# Nanobody substitutions against a Kitasatospora bulb-type lectin

The target was a bulb-type lectin domain-containing protein from Kitasatospora.

Target sequence: MKNRIARTIRATVGVASVALAAALIPAGSASASANSFPYPNCSYDAGGFYFQHNNGVLMPGAAACTDKYELTLQNDGNLVLYNSSGSAIWSSQTWGHTPGSAFMQSDGNFVLYDNNHNALWSTSTWGNSGAWFFFQPDGNLVVYTGGNQFDPSGPIWSTGTYGK

Starting nanobody, numbered sequentially along the chain: QVQLVESGGGLVQAGGSLRLSCAASGRTFSIVLSGWFRQAPGKEREFVAVVSRGGSQIDYAHSVKGRFTISRDNAKNTVYLQMNSLKPEDTAVYYCAVLTLTRSGGLKSYWGQGTQVTVSS

The two are predicted to dock like this:
């Protein structure tokens, strides 16, 4: 049995916002620096977030945060990983689209869809049934074929962003 | 470094209860995730329960949901597994595990030595 923690990450309700060509900052509190971490309106878990088939969906506008990192599916369609300084350290480069959701499929592919169910981006990890996607507390995004959060095994894709 | 010591295992009749404890020492503030696993003879180690630091994430294996409760006492750096309505199939060595965020920004997990739980029918 897989030892993953899964949850639905609620969409962050956006105020009418103007998307900039530069990195988007999540909607922030007017009383705090826009680059302060942890960002407001983020679902927080120190242990990270995982996604497996039928468990865990990143909804449009939603953000997931650990102590030092944020993964957000922005309303511009870009899936972006930010560090605690507010720097974008990785993205799917899918801006300019209306997002649908991002989730792990039964074939082991973690896919970002637009609102018409067209694939915008994926980890290209199909053919790996049972694979799971882990947004790690160290800032790495990894697809594993086995193990659990305490002893993961079979890494087949990663951003390589740990410690950034 | 984190050291883990499990306790509270033993022999119990079906339908009974046990509470397992996992006391952590060392760099305990670095712990981001704590969990319980179990391994029956001849079987793979399996997930039982997990709790994140601060208690915001709690999850259970389907086979124990509703019967087992994981909890955390931050003052004692101890994670508990309350096991109620025990069944013979719960017989296993139970292991505590923690995931830590290292000073270099990486991850490291630590495991206890295990405590035996035996449920007689």
């Amino acid at each position: 049995m897989k030892n993953r923690i899964a949850r639905t990450i609620r969409a962050t309700v956006g105020v009418a916002s103007v998307a900039l060509a530069a990195a988007l900052i999540p909607a922030g509190s007017a009383s705090a620096s826009a680059n302060s971490f942890p960002y407001p309106n983020c679902s927080y878990d120190a242990g990270g977030f995982y996604f497996q088939h039928n468990n865990g969906v990143l909804m449009p506008g939603a953000a997931a945060c650990t102590d030092k990192y944020e993964l957000t599916l922005q309303n511009d369609g870009n899936l972006v990983l930010y560090n605690s300084s507010g720097s974008a350290i990785w993205s799917s480069q899918t801006w300019g689209h209306t997002p649908g959701s991002a989730f792990m499929q039964s074939d082991g592919n973690f896919v970002l869809y637009d609102n018409n169910h067209n694939a915008l981006w994926s980890t290209s990890t199909w053919g790996n049934s049972g694979a799971w996607f882990f947004f790690q507390p160290d800032g790495n995004l990894v697809v594993y074929t086995g193990g659990n959060q305490f002893d993961p095994s079979g890494p087949i894709w990663s951003t390589g962003t740990y410690g950034k | 470094q984190v050291q883990l010591v499990e306790s509270g295992g033993g022999l119990v009749q079906a339908g009974g209860s046990l509470r397992l404890s996992c006391a952590a020492s060392g760099r305990t503030f670095s712990i981001v995730l704590s969990g319980w696993f179990r391994q029956a003879p001849g079987k793979e180690r399996e997930f039982v329960a997990v709790v994140s630091r601060g208690g915001s994430q709690i999850d259970y294996a389907h086979s124990v949901k509703g019967r087992f409760t994981i909890s955390r006492d931050n003052a004692k750096n101890t994670v508990y597994l309350q096991m109620n309505s025990l069944k013979p199939e719960d017989t296993a060595v139970y292991y505590c595990a923690v995931l830590t965020l290292t000073r270099s920004g990486g991850l490291k997990s630590y495991w206890g030595q295990g405590t035996q739980v035996t449920v007689s029918s």

All structures and outcomes here were computed, and nothing was measured in a lab.

## Trial 1: L33Y

Basically, L33Y pushed predicted binding far downward. The binder's CDR1 Leu33 had rested against target Gly47, Gln149 and Phe150, whereas the variant could not be placed reliably. A bulky, hydroxyl-bearing ring probably fitted poorly here. Leucine stayed.

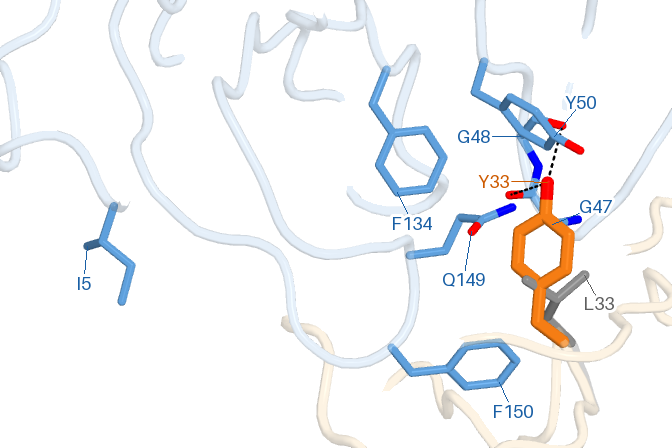
L33Y near target Gly47, Gln149 and Phe150, with the old side chain gray, the new one orange and target residues blue. Throughout, dashed lines are the polar contacts of just the one model drawn; the description keeps to bonds found in a majority of the models.

## Trial 2: Q57I

Q57I was modelled as unfavorable for binding and was dropped. Gln57 in the binder's CDR2 had lain against target Arg7 and Asp45. Isoleucine kept the Asp45 contact and added a backbone hydrogen bond to it, but lost Arg7. A flexible, polar side chain may have better suited these charged neighbors.

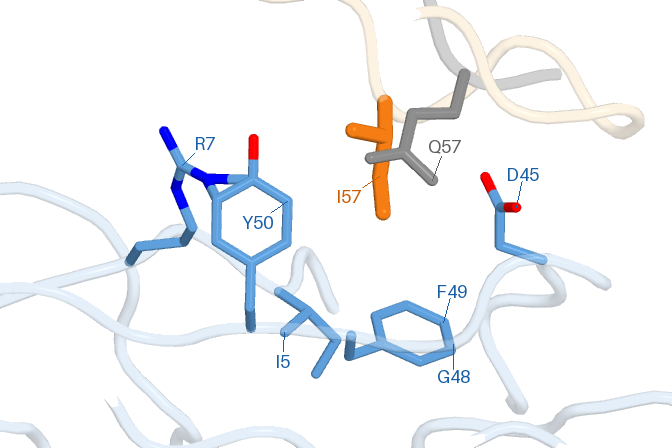
Q57I near target Arg7 and Asp45.

## Trial 3: T102D and R103D

In silico, the T102D/R103D variant's affinity improved, making it the working design. Neither CDR3 position touched the target consistently, before or after. The pose shifted: binder Ser56 gained a hydrogen bond to the backbone of target Tyr44, and binder Leu101 traded target Lys68 for Pro137. The loop's more negative charge may have mattered, but direct contacts did not explain the gain.

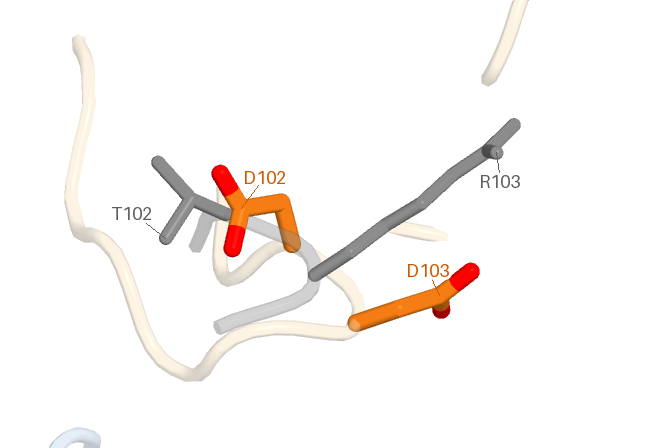
T102D and R103D, with no target residue close enough to draw.

## Trial 4: D59N and L99E

Following D59N and L99E, the binder was expected to bind far less tightly, and both were discarded. Its CDR2 Asp59 had hydrogen-bonded to target Tyr50, and its CDR3 Leu99 had covered target Pro137 and Phe150. No dependable pose remained. Burying a carboxylate against those nonpolar rings seemed the likelier problem, though neither substitution was tested alone.

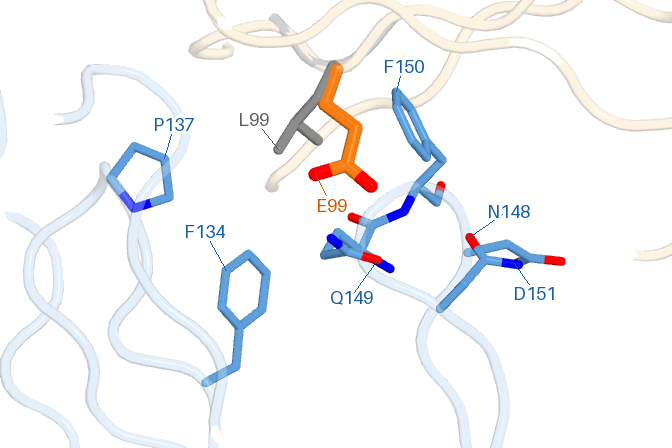
L99E laid onto the earlier pose, near target Pro137 and Phe150.

## Trial 5: F29D

F29D basically nudged the pose and pushed predicted binding upward, so it joined the working design. This CDR1 position had no lasting target contact with either side chain, suggesting an indirect effect. Binder Val32 swapped target Ala46 for Phe134, and binder Leu33 swapped target Gly47 for Tyr50. Binder Arg53 reached target Gly47 but lost its hydrogen bond to Tyr44. The new aromatic contacts may have helped.

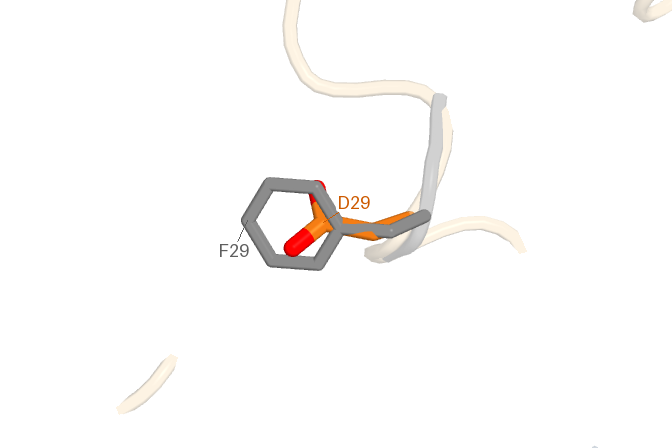
F29D with the old binder laid onto the new pose and no target residue close enough to draw.

## Trial 6: S56Y and S109T

S56Y with S109T was computed to be favorable, and both entered the working design. In CDR2, Tyr56 gave up serine's side-chain hydrogen bond to target Asp45 but kept the backbone one, hydrogen-bonded to Ser43 and spread over Ser43, Asp45 and Phe49. In CDR3, Thr109 preserved serine's packing and hydrogen bond with target Phe150.

As the pose moved, binder Val50 reached target Gln149, binder Asp59 hydrogen-bonded to target Tyr50, and binder Trp111 left target Phe150. The ring's broader coverage was a plausible benefit, but the pair shared the credit.

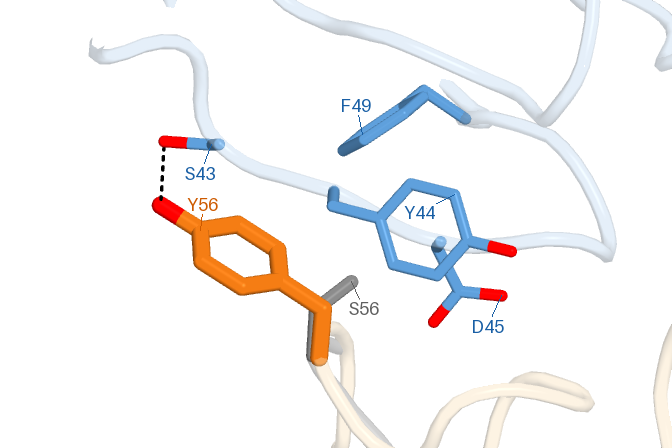
S56Y near target Ser43, Asp45 and Phe49.

## Trial 7: L107N

In silico, L107N's affinity fell far below the working design's, so leucine remained. The binder's CDR3 Leu107 had by now settled against target Phe134, Tyr144 and Pro152, and asparagine left no credible pose. That ring-lined patch probably offered little to compensate for stripping water from an amide.

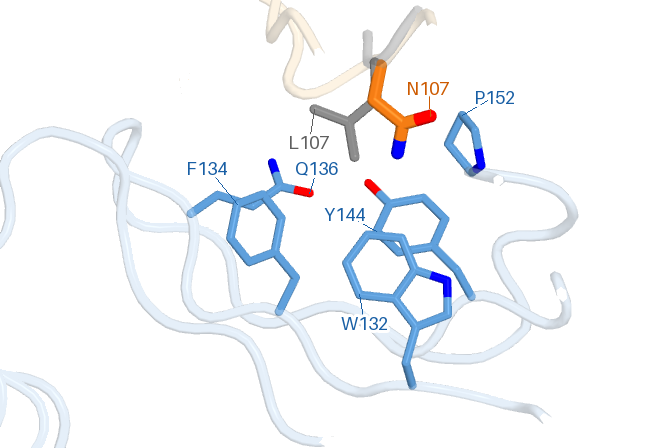
L107N laid onto the earlier pose, near target Phe134, Tyr144 and Pro152.

## Trial 8: R53N and Y56H

Following R53N and Y56H, the binder was predicted to hold less tightly, and neither was kept. In CDR2, Arg53 had lain along target Ala46 and Gly47, which the shorter asparagine only grazed. His56 hydrogen-bonded to target Tyr44 and Asp45 but lost tyrosine's Ser43 and Phe49 contacts. Binder Gly55 also lost its bond to target Asp45, while binder Gln57 gained one to target Gly48. Reduced packing at either substituted position could have been responsible.

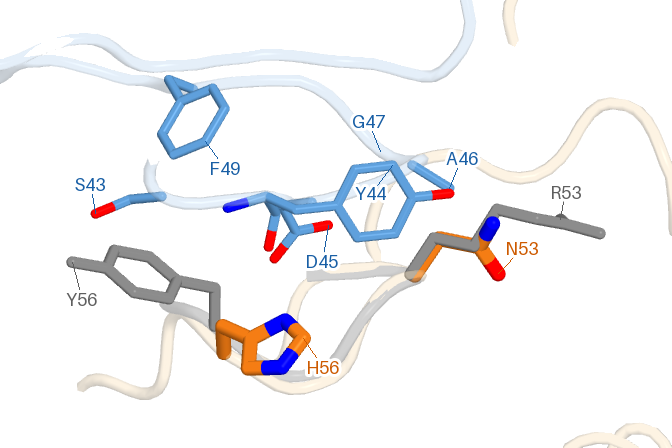
R53N and Y56H near target Ser43, Asp45, Ala46, Gly47 and Phe49.

## Trial 9: L33V and R53L

Basically, L33V with R53L pushed modelled binding downward, and the pair was dropped. Binder Val33 still met target Tyr50 and Phe150 but no longer Gln149, while binder Leu53 preserved arginine's Ala46 and Gly47 contacts. Binder Asp59 lost hydrogen bonds to target Tyr50 and Asn55, and framework Phe37 left target Asn148. Valine may have been too short, though losing arginine could also have mattered.

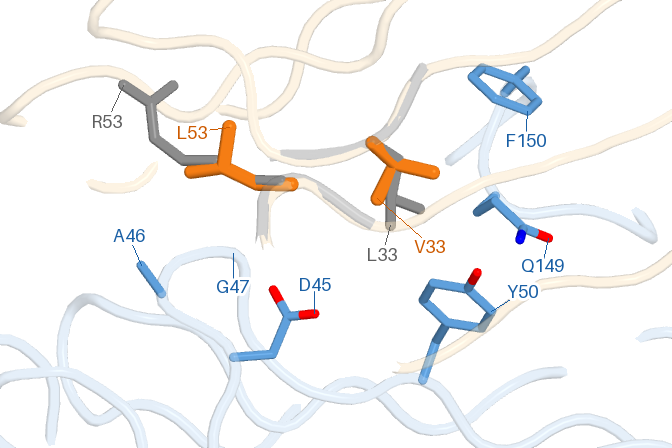
L33V and R53L near target Ala46, Gly47, Tyr50, Gln149 and Phe150.

## Trial 10: G55S and Y56S

G55S with Y56S had essentially no predicted effect, leaving the working design unchanged. Binder Ser55 lost glycine's backbone hydrogen bond to target Asp45. Binder Ser56 gave up target Ser43 and Phe49 but bonded to Asp45 through both backbone and side chain. These changes may have offset each other, and tyrosine appeared dispensable in this combination.

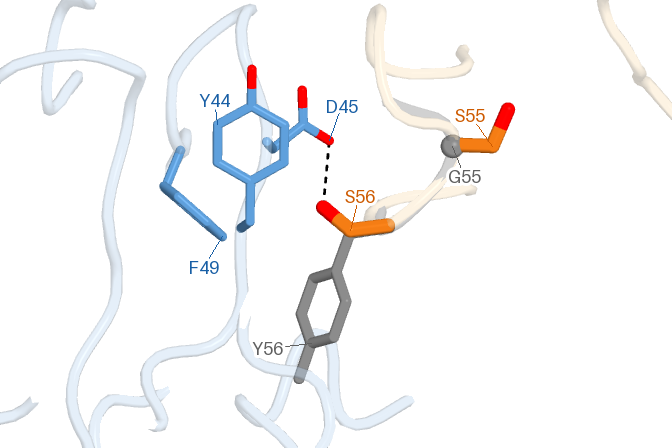
G55S and Y56S near target Asp45 and Phe49, with the old binder laid onto the new pose.

## Trial 11: L33Q and L107P

In silico, the L33Q/L107P variant's affinity declined steeply, and it was set aside without a trustworthy pose. Binder Leu33 had contacted target Tyr50, Gln149 and Phe150, and binder Leu107 the Phe134 patch. Glutamine added polarity, while proline shortened the side chain and constrained the backbone. Either could have spoiled the hydrophobic fit.

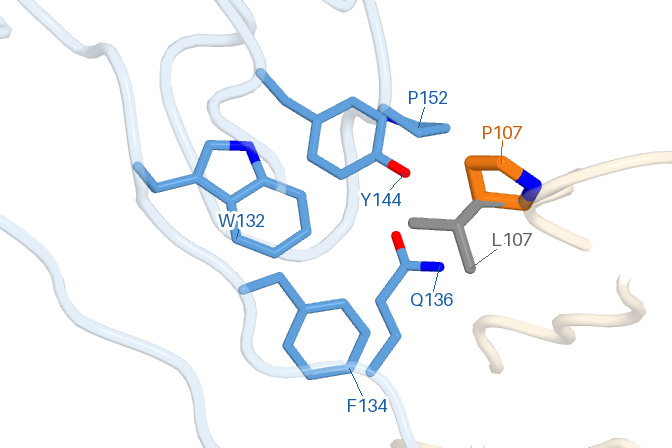
L107P laid onto the earlier pose, near target Phe134, Tyr144 and Pro152.

## Trial 12: G54R and G55P

Following G54R and G55P, expected binding was far weaker, so both CDR2 glycines stayed. Each had made a backbone hydrogen bond to target Asp45, and both bonds vanished. Binder Arg54 instead bonded to target Tyr44 and Ala46 and formed a salt bridge with Asp67, while Pro55, which has no backbone NH, leaned on Tyr44 and Asp45.

The pose shifted, pulling binder Val32 off target Phe134 and binder Leu33 off target Tyr50. The new salt bridge apparently could not make up for disturbing the turn and its surroundings.

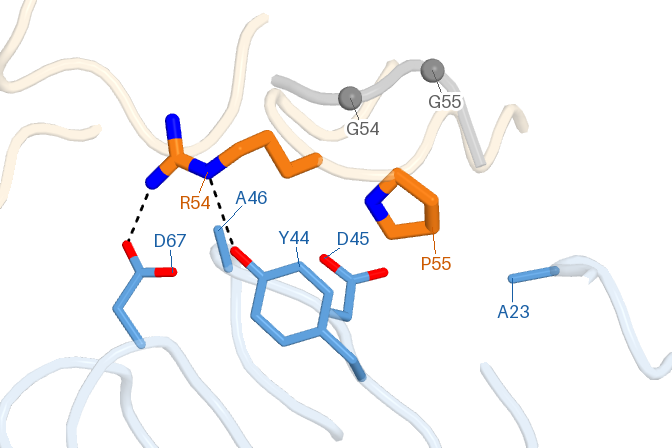
G54R and G55P near target Tyr44, Asp45, Ala46 and Asp67, with the old binder laid onto the new pose.

## Trial 13: S52I and Q57F

Basically, S52I with Q57F sent computed binding sharply downward, and neither was retained. In CDR2, Ile52 replaced serine's hydrogen bond to target Asp45 with packing on Asp45, Gly47 and Tyr50. Gln57 had contacted target Phe49 and Tyr50 and bonded to the Tyr50 backbone, whereas Phe57 merely brushed Asp45. The pose moved, and binder Tyr56 lost target Ser43. Nonpolar side chains seemed ill suited to this hydrogen-bonded stretch.

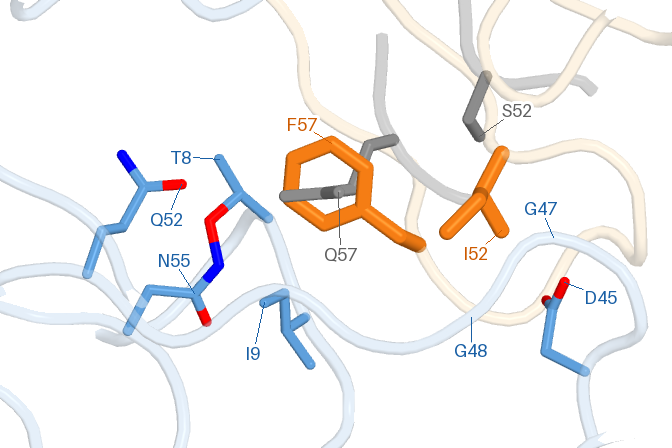
S52I and Q57F near target Asp45 and Gly47.

## Trial 14: L101N and L107F

L101N with L107F was predicted to be strongly unfavorable and was discarded. In the binder's CDR3, Leu101 had covered target Gln136, Pro137 and Asp138, next to the patch held by Leu107. No convincing pose emerged. Asparagine may have supplied too little nonpolar surface, or phenylalanine too much bulk.

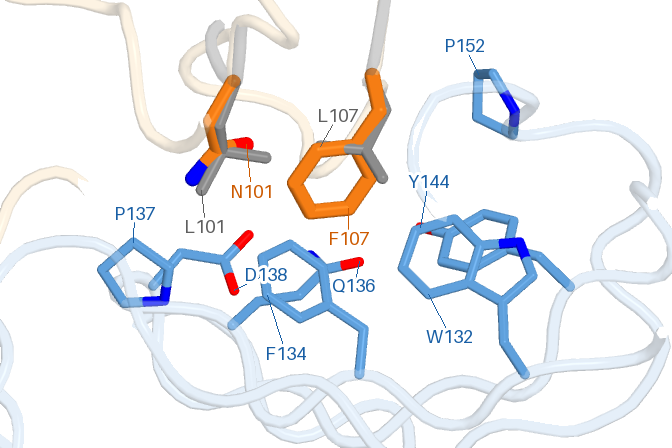
L101N and L107F laid onto the earlier pose, near target Phe134, Pro137, Asp138 and Tyr144.

## Trial 15: S34L and R53N

In silico, the S34L/R53N variant's affinity fell below the working design's, so it was not adopted. Binder position 34, in CDR1, only skimmed target Phe150 as either serine or leucine. Binder Asn53 again lost arginine's packing on target Ala46 and Gly47, making it the likelier, though unproven, cause.

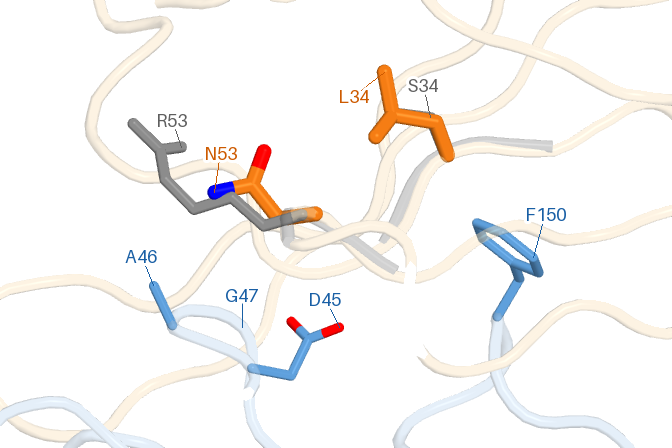
S34L and R53N near target Ala46, Gly47 and Phe150.

## Trial 16: S34M

Following S34M, the binder was expected to bind about as tightly as before, and serine was kept. Methionine also made only glancing contact with target Phe150, suggesting that extra length here added no useful surface.

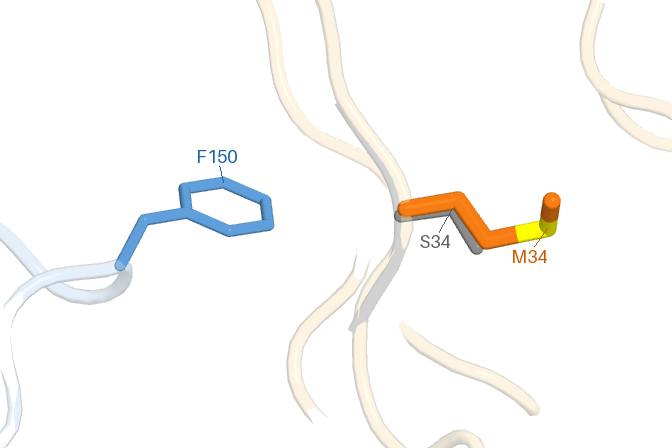
S34M near target Phe150.

## Trial 17: L107Y

Basically, L107Y pushed predicted binding far downward, so leucine stayed. Binder Tyr107 abandoned target Phe134, Tyr144 and Pro152 to hydrogen-bond with Asp138. The pose shifted, and binder Val32 and Leu33 lost target Phe134 and Tyr50, respectively. Together with the other substitutions here, this suggested that the patch needed leucine's size and shape as well as its hydrophobicity.

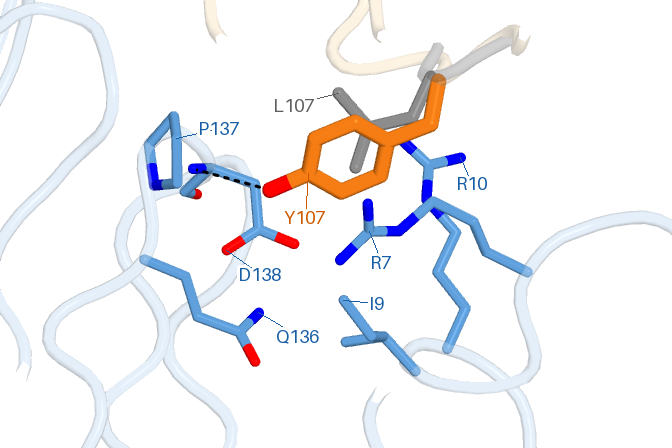
L107Y near target Gln136, Pro137 and Asp138, with the old binder laid onto the new pose.

## What the target wants from a binder

The best design came from trial 6 and carried F29D, S56Y, T102D, R103D and S109T. Its interface was confidently modelled, and its predicted binding was far better than the start's.

Final sequence: QVQLVESGGGLVQAGGSLRLSCAASGRTDSIVLSGWFRQAPGKEREFVAVVSRGGYQIDYAHSVKGRFTISRDNAKNTVYLQMNSLKPEDTAVYYCAVLTLDDSGGLKTYWGQGTQVTVSS

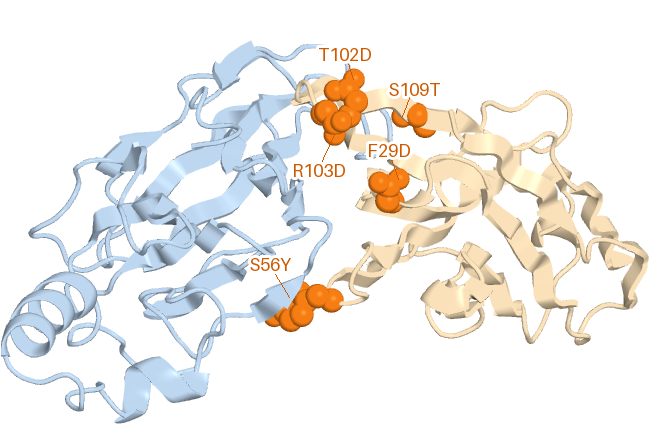
The final complex, with the target pale blue, the binder pale orange and side chains that differ from the start as orange spheres.

The predictions favored medium-sized aliphatic side chains on the target's ring-rich surfaces: binder Leu107 on Phe134, Tyr144 and Pro152, and binder Leu33 on Tyr50, Gln149 and Phe150. Binder Phe37, Val50, Ala97, Leu99 and Thr109 also surrounded target Phe150, while Val32 and Leu101 covered target Pro137.

Around target Asp45, they favored hydrogen bonds from a small, polar CDR2 turn built on Ser52, Gly54 and Gly55, followed by Tyr56, although serines at 55 and 56 together did about as well. Binder Gln57 and Asp59 supplied polar partners for target Tyr50, and the long Arg53 covered target Ala46 and Gly47. Away from the contacts, aspartate was favored at binder position 29 and at 102 and 103 as a pair.

The predictions argued against polar or aromatic replacements for the key leucines, and against nonpolar or rigid residues in CDR2's hydrogen-bonding stretch, though much of that evidence came from paired substitutions. New hydrogen bonds or a salt bridge did not rescue variants that disturbed the existing fit.